Engineer: The target is acyloxyacyl hydrolase from a Rhodospirillaceae bacterium.
Target sequence: MNANRVAVWLFFGVLTFGIAPGKAAAQGDSDLLTLSAGIFDFGREEFRAGEFRLEYRMGDPILWFVKPMAGMMTTTEGSFYGYGGFGIDLYFGRAKSIVITPSFNVGYYAYGDGKDLGNEVEFRSGIEAAYRFKNHSRVGFAIQHMSNAGLGVKNPGEESMVFTYSHPVNFFGN
Starting binder: VEFDLDDDDEEEALTLVLALMAAMANGDRESAEEVVEELAELADGDDDDDDGDSSEEVRIALNMVLPFWF
Structures and rankings alike come from computation; they reflect how good each interface is predicted to look, and no experiment stands behind them.

Engineer: The first candidate carries D4N, M21I and F68L. In the starting binder, Asp4 sits in a loop and its backbone hydrogen-bonds to the target's Tyr131. Met21, in helix 1, packs against target residues Ile127, Glu128, Ala129, Phe141 and Ile143. Phe68, in helix 3, lies on the target's Phe104. How does the trio compare?

Analyst: It scores level with the starting design, which stays the incumbent. Asn4 keeps the backbone hydrogen bond to Tyr131. Ile21 holds on to Phe141 and Ile143 but gives up the other three partners, while Leu68 stays on Phe104 and adds Ser125. A likely reason for the small effect is that positions 21 and 68 both remain greasy.

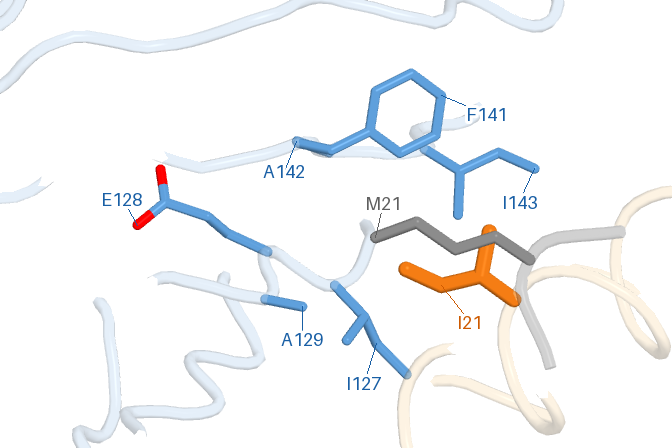
Close-up of M21I, with the old side chain in gray, the new one in orange and target residues including Ile127, Phe141 and Ile143 in blue. Throughout, dashed lines are the polar contacts of just the one model drawn; only those that persist from model to model count as bonds in the text.

Engineer: Next come L5Q, L20W and F68L together. Leu5, in the loop, packs on the target's Ile98 and Tyr131. Leu20, in helix 1, packs on Ile127, and Phe68 is again the residue on Phe104. What happens?

Analyst: The calculation strongly disfavors this one, so the incumbent stands. Gln5 has no lasting contact with the target. Trp20 still reaches Ile127, and Leu68 again touches Phe104 and Ser125. Elsewhere, the binder's Phe3 loses Phe133 and Val139, and the backbone bond from Asp4 to Tyr131 disappears. Putting a polar side chain where Leu5 was buried against greasy neighbors may be part of the cost, though L20W isn't tested separately.

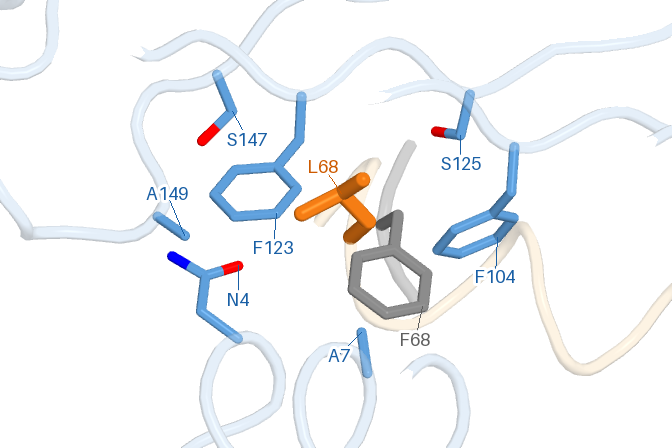
Close-up of F68L, with the target's Phe104 and Ser125 among the residues drawn.

Engineer: The next candidate combines V17L, L42H and L62F. Val17, in helix 1, packs on the target's Ile100 and Ala129. Leu42, in helix 2, covers Phe92. Leu62, in helix 3, touches Leu90, Pro102 and Ile127. Does it hold up?

Analyst: No, it scores far below the incumbent, which is kept. The model can't settle on a placement for this binder, so there are no new contacts to read. One possible contributor is the polar histidine at 42, where leucine had faced an aromatic ring, but the three edits can't be separated.

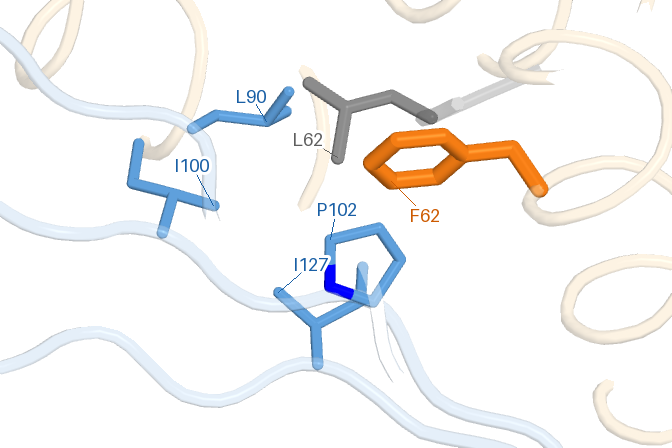
Close-up of L62F, with the target's Leu90, Ile100, Pro102 and Ile127.

Engineer: Now E2Y, E10A and F68Q. Glu2, in strand 1, has no lasting target contact. Glu10, in helix 1, packs on Gly93, Ser97 and Ile98 of the target, and its side chain hydrogen-bonds to Ser97, including that residue's backbone. Phe68 still covers Phe104. Where does this land?

Analyst: It is predicted to bind more weakly, and the incumbent remains. Tyr2 gains a good deal: it packs on Tyr91, Gly93, Arg94 and Lys96, and hydrogen-bonds to the backbone of Gly93. Ala10 touches only Phe92, and Gln68 leaves Phe104 for Ser125 and Ser147, bonding to both. The pose also shifts. The binder's Val1 moves onto Phe65 and Leu90 and pairs through its backbone with Asp89, while Phe3 leaves Tyr131, Phe133 and Val139. The contacts don't show which of these changes drives the loss.

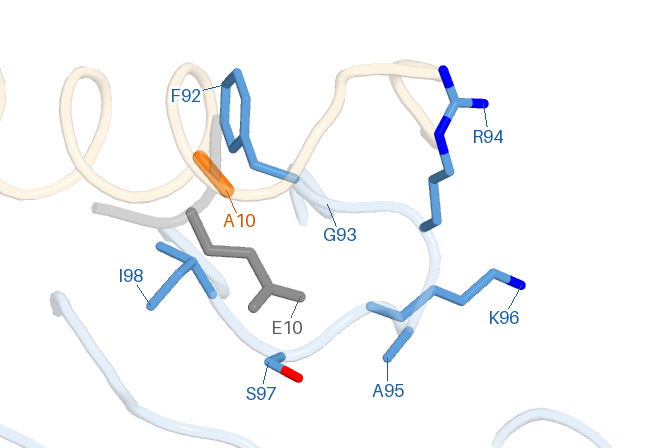
Close-up of E10A, with target residues including Phe92, Gly93, Ser97 and Ile98.

Engineer: What about V58L with F68P? Val58, in helix 3, packs on the target's Leu90, and Phe68 on Phe104.

Analyst: The pair is computed to be unfavorable, so neither edit is carried forward. Leu58 keeps Leu90 and adds Phe92, but Pro68 only grazes Ser125 and His145. Val1 and Phe3 make the same move as in the previous candidate. Proline fits poorly within helices, which may explain part of the loss, although V58L came along with it.

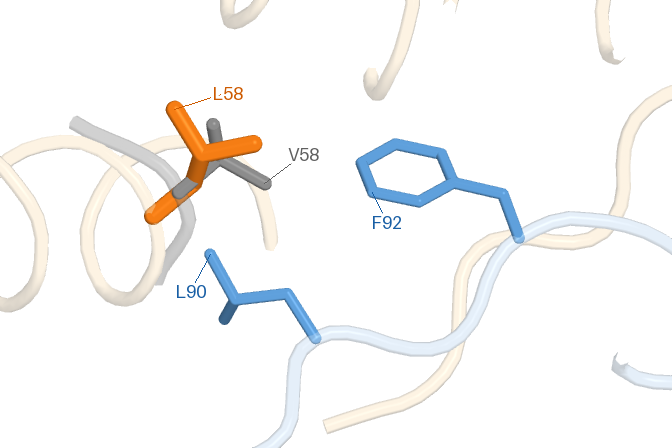
Close-up of V58L, with the target's Leu90 and Phe92.

Engineer: The next one makes three side chains larger: L20F, L39W and M64F. Leu20 packs on the target's Ile127. Leu39, in helix 2, packs on Phe92 and Ile100. Met64, in helix 3, sits on Phe104. What is the verdict?

Analyst: A large predicted loss, and the incumbent is unchanged. Again the model finds no placement it trusts, so the new side chains have no contacts to report. Too much added bulk is a reasonable suspicion, but nothing here says at which position.

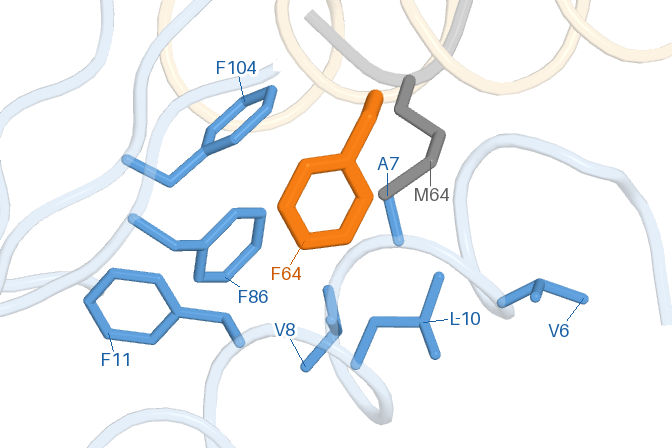
Close-up of M64F, with the target's Phe104 among the residues drawn.

Engineer: E2R and A13I come next. Glu2 has no lasting contact, and Ala13, in helix 1, packs on the target's Phe92 and Ile98.

Analyst: This candidate scores below the incumbent, which stays. Arg2 packs on Tyr91 and Lys96, and Ile13 keeps Phe92 but loses Ile98. Val1 and Phe3 shift toward the Phe65 side once more. Arg2 places its positive charge close to that of Lys96, a likely handicap, though A13I may share the blame.

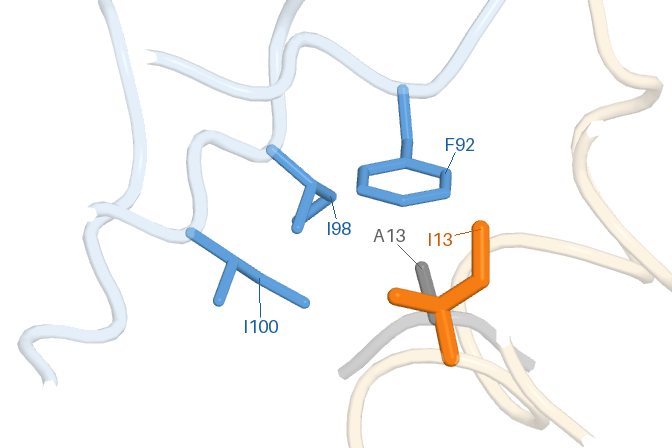
Close-up of A13I, with the target's Phe92, Ile98 and Ile100.

Engineer: Then E2I, E57A and V58A. Glu2 is free of the target, Glu57 in helix 3 grazes the target's Trp64 and Leu90, and Val58 packs on Leu90. How do they fare?

Analyst: They are disfavored by the calculation, and the incumbent holds. Ile2 finds Phe133, Ala57 packs on Phe65, and Ala58 stays on Leu90. Three contacts vanish elsewhere: Phe3 with Phe133, Ala13 with Ile98, and Ala61 with Leu90. Alanine at 58 offers less greasy surface than valine, which may contribute, but no edit is isolated.

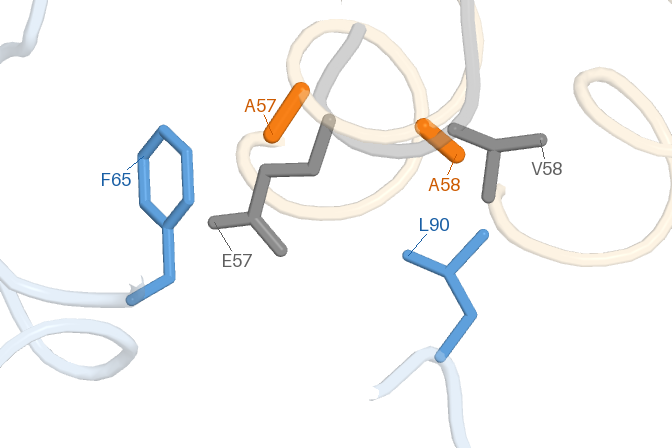
Close-up of E57A and V58A, with the old binder laid onto the new pose and the target's Phe65 and Leu90 drawn.

Engineer: Next, D7E and V65Y. Asp7, in helix 1, uses its side chain to hydrogen-bond to the backbone of the target's Arg94. Val65, in helix 3, packs on Pro102, Phe104, Gly126 and Ile127. What does the larger, polar tyrosine do?

Analyst: The candidate falls far below the incumbent, which is retained. Glu7 loses touch with the target. Tyr65 gains hydrogen bonds to the backbone of Gly126 and Ile127 and packs on Ser125, but gives up Phe104. The pose shifts too: Phe3 loses Tyr131 and Val139, and Asp4 its backbone bond to Tyr131. Tyrosine may simply be too large for the spot valine fills, though D7E is a second suspect.

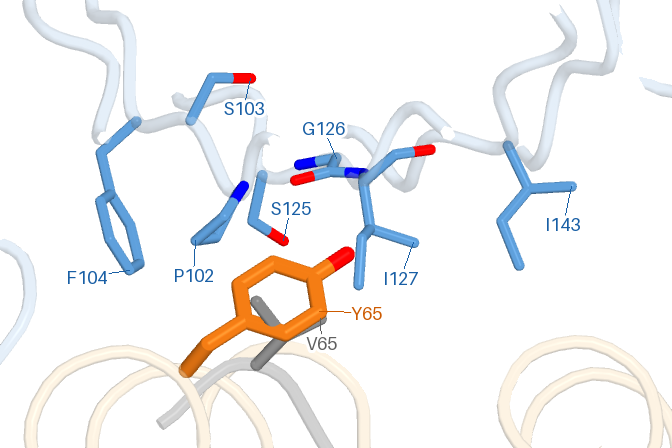
Close-up of V65Y, with target residues including Pro102, Phe104, Gly126 and Ile127.

Engineer: Now E2D, E10A and E57H. Glu2 has no lasting contact, Glu10 has its packing and its hydrogen bonds at Ser97, and Glu57 only grazes Trp64 and Leu90.

Analyst: This one scores above the incumbent and replaces it, so Asp2, Ala10 and His57 carry forward. Asp2 still makes no lasting contact, and Ala10 only brushes Phe92, Gly93, Ser97 and Ile98. His57 packs on the target's Phe65, Asp7 now packs on Arg94, and Leu62 loses Ile127. Replacing a charged side chain with an aromatic one beside Phe65 is a plausible source of the gain, but the edits arrived together.

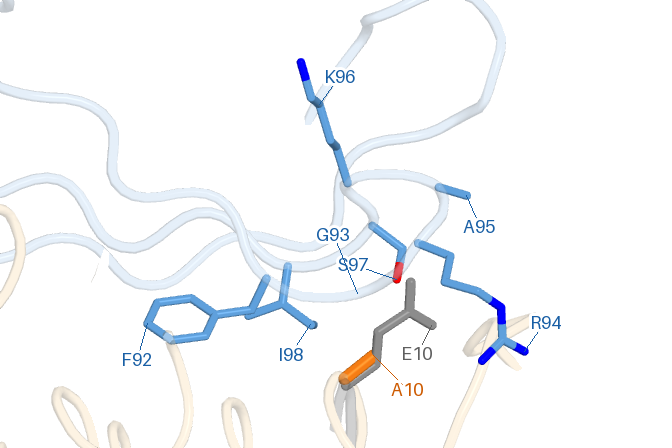
Close-up of E10A, with target residues including Phe92, Gly93, Ser97 and Ile98.

Engineer: On that new incumbent, try V58L with P67D. Val58 packs on Leu90, and Pro67, also in helix 3, has no lasting contact.

Analyst: The pair is computed to be favorable and becomes the incumbent, now with Leu58 and Asp67. Leu58 stays on Leu90, and Asp67 remains clear of the target. The pose shifts: Val1 packs on Phe65 and Leu90 and pairs with the backbone of Asp89, while Phe3 leaves Tyr131 and Val139, and Asp4 loses its bond to Tyr131. Leucine's larger greasy surface may help against Leu90, but P67D could matter as well.

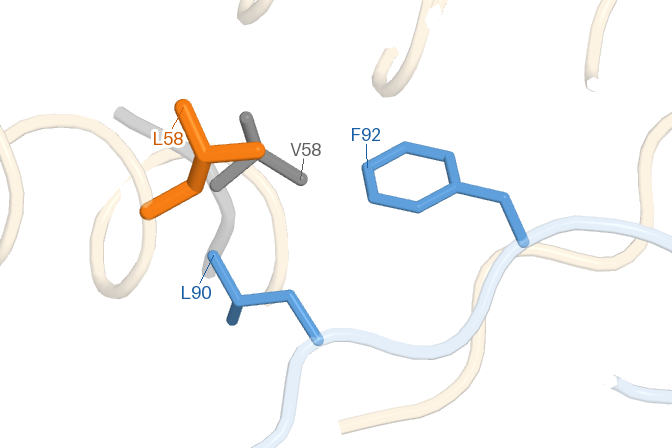
Close-up of V58L, with the target's Leu90 and Phe92.

Engineer: Next are V1M, D7E and F68A. Val1 now packs on Phe65 and Leu90, with backbone pairing to Asp89 and Tyr91. Asp7 has no lasting contact in this pose. Phe68 packs on Phe104 and Ser125, and its backbone hydrogen-bonds to His145.

Analyst: A predicted gain, so Met1, Glu7 and Ala68 join the incumbent. Met1 reproduces every contact Val1 had, Glu7 brushes Arg94, and Ala68 only grazes Ser125 and His145. On paper that is less contact than before, so the contacts don't explain the improvement.

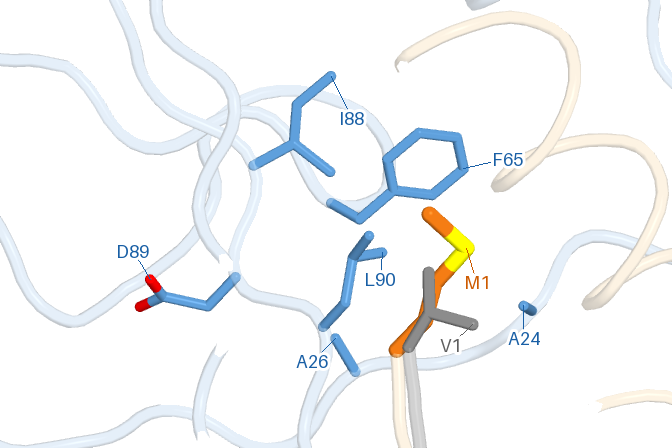
Close-up of V1M, with target residues including Phe65, Asp89 and Leu90.

Engineer: What do M1I and S54M do? Met1 has the contacts just described, and Ser54, at the start of helix 3, has none that last.

Analyst: They are predicted to weaken binding, and the incumbent keeps Met1 and Ser54. Ile1 repeats Met1's contacts, Met54 touches nothing, and Asp2 gains packing on Tyr91. Nothing in the contacts accounts for the loss.

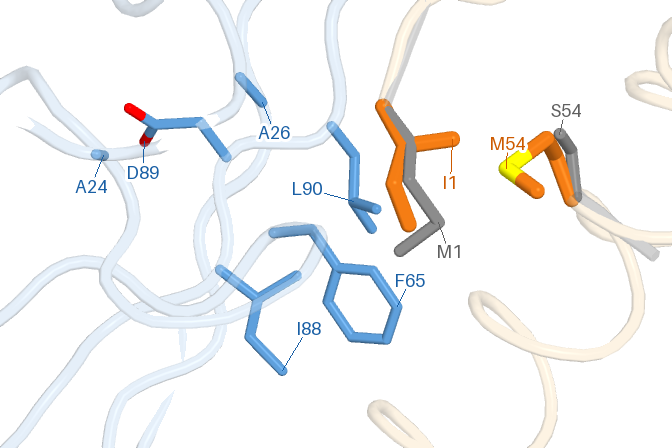
Close-up of M1I and S54M, with target residues including Phe65, Asp89 and Leu90.

Engineer: And L39I with L62F? Leu39 packs on the target's Phe92, and Leu62 now on Pro102 alone.

Analyst: No real difference is predicted, so the incumbent stays as it is. Ile39 loses Phe92. Phe62 keeps Pro102 and adds Leu90, Ile100 and Ile127, while Val65 drops Pro102. Greasy contact lost at one place and won at another may roughly cancel.

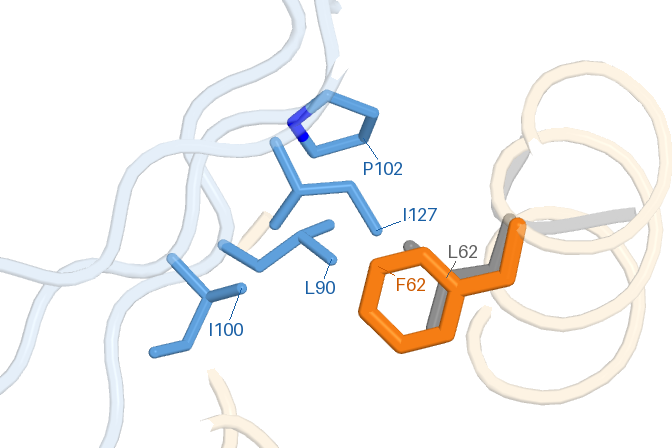
Close-up of L62F, with the target's Leu90, Ile100, Pro102 and Ile127.

Engineer: Then S54I and H57W. Ser54 is still without a partner, and His57 packs on Phe65.

Analyst: This candidate scores below the incumbent, so both edits are dropped. Ile54 touches nothing, and Trp57 still packs on Phe65 without adding a partner. The contacts don't explain why it does worse.

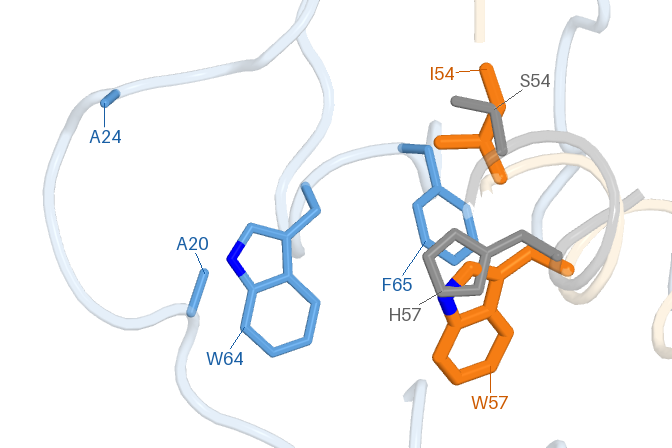
Close-up of H57W and S54I, with target residues including Trp64 and Phe65.

Engineer: Which design finishes as the overall best?

Analyst: The one carrying V1M, E2D, D7E, E10A, E57H, V58L, P67D and F68A. It is predicted to be far better than the start, with a confidently modelled interface.
Final design: MDFDLDEDDAEEALTLVLALMAAMANGDRESAEEVVEELAELADGDDDDDDGDSSEHLRIALNMVLDAWF

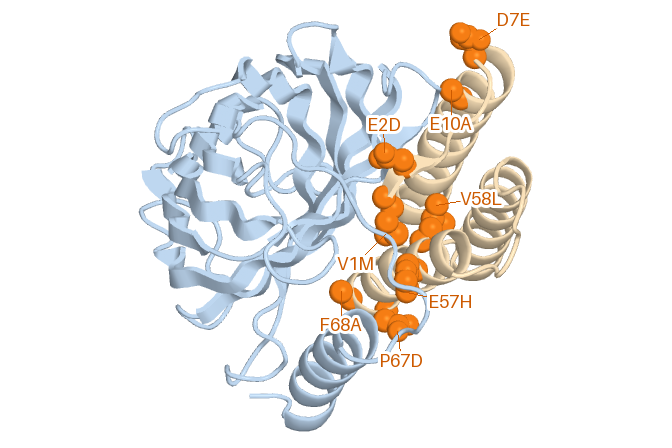
The whole final complex, with the target in pale blue, the binder in pale orange and the side chains that differ from the start as orange spheres.

Engineer: So what does this target want from a binder?

Analyst: Mostly greasy side chains over a greasy surface. In the final model, the binder's Val17, Met21 and Met24 cover Ile127 and its neighbors, Leu39 and Ala13 meet Phe92, Leu58 meets Leu90, and Leu62, Met64 and Val65 line Pro102 and Phe104. The predictions favor keeping these positions nonpolar and being wary of bulk: the candidates with V65Y, or with L20F, L39W and M64F, fall far behind. L62F is less clear, since it appears in one failed trio and one neutral pair.

At the edge, strand 1 pairs by backbone with Asp89, Tyr91 and Gly93. Here the target is positively charged, and the final model has Asp2 and Asp4 forming salt bridges with Lys96 and Arg94. Acidic residues therefore suit this edge, while arginine at 2 appears only in a weaker candidate. Position 57, beside Phe65, does best as histidine so far; alanine and tryptophan both came in losing combinations.

Position 68 looks tolerant of leucine or alanine, whereas glutamine and proline appear only in losers. Greasy residues at 54 gain no contact, and both candidates carrying them score lower. Since nearly every edit traveled with others, these are leanings of the predictions, not settled rules.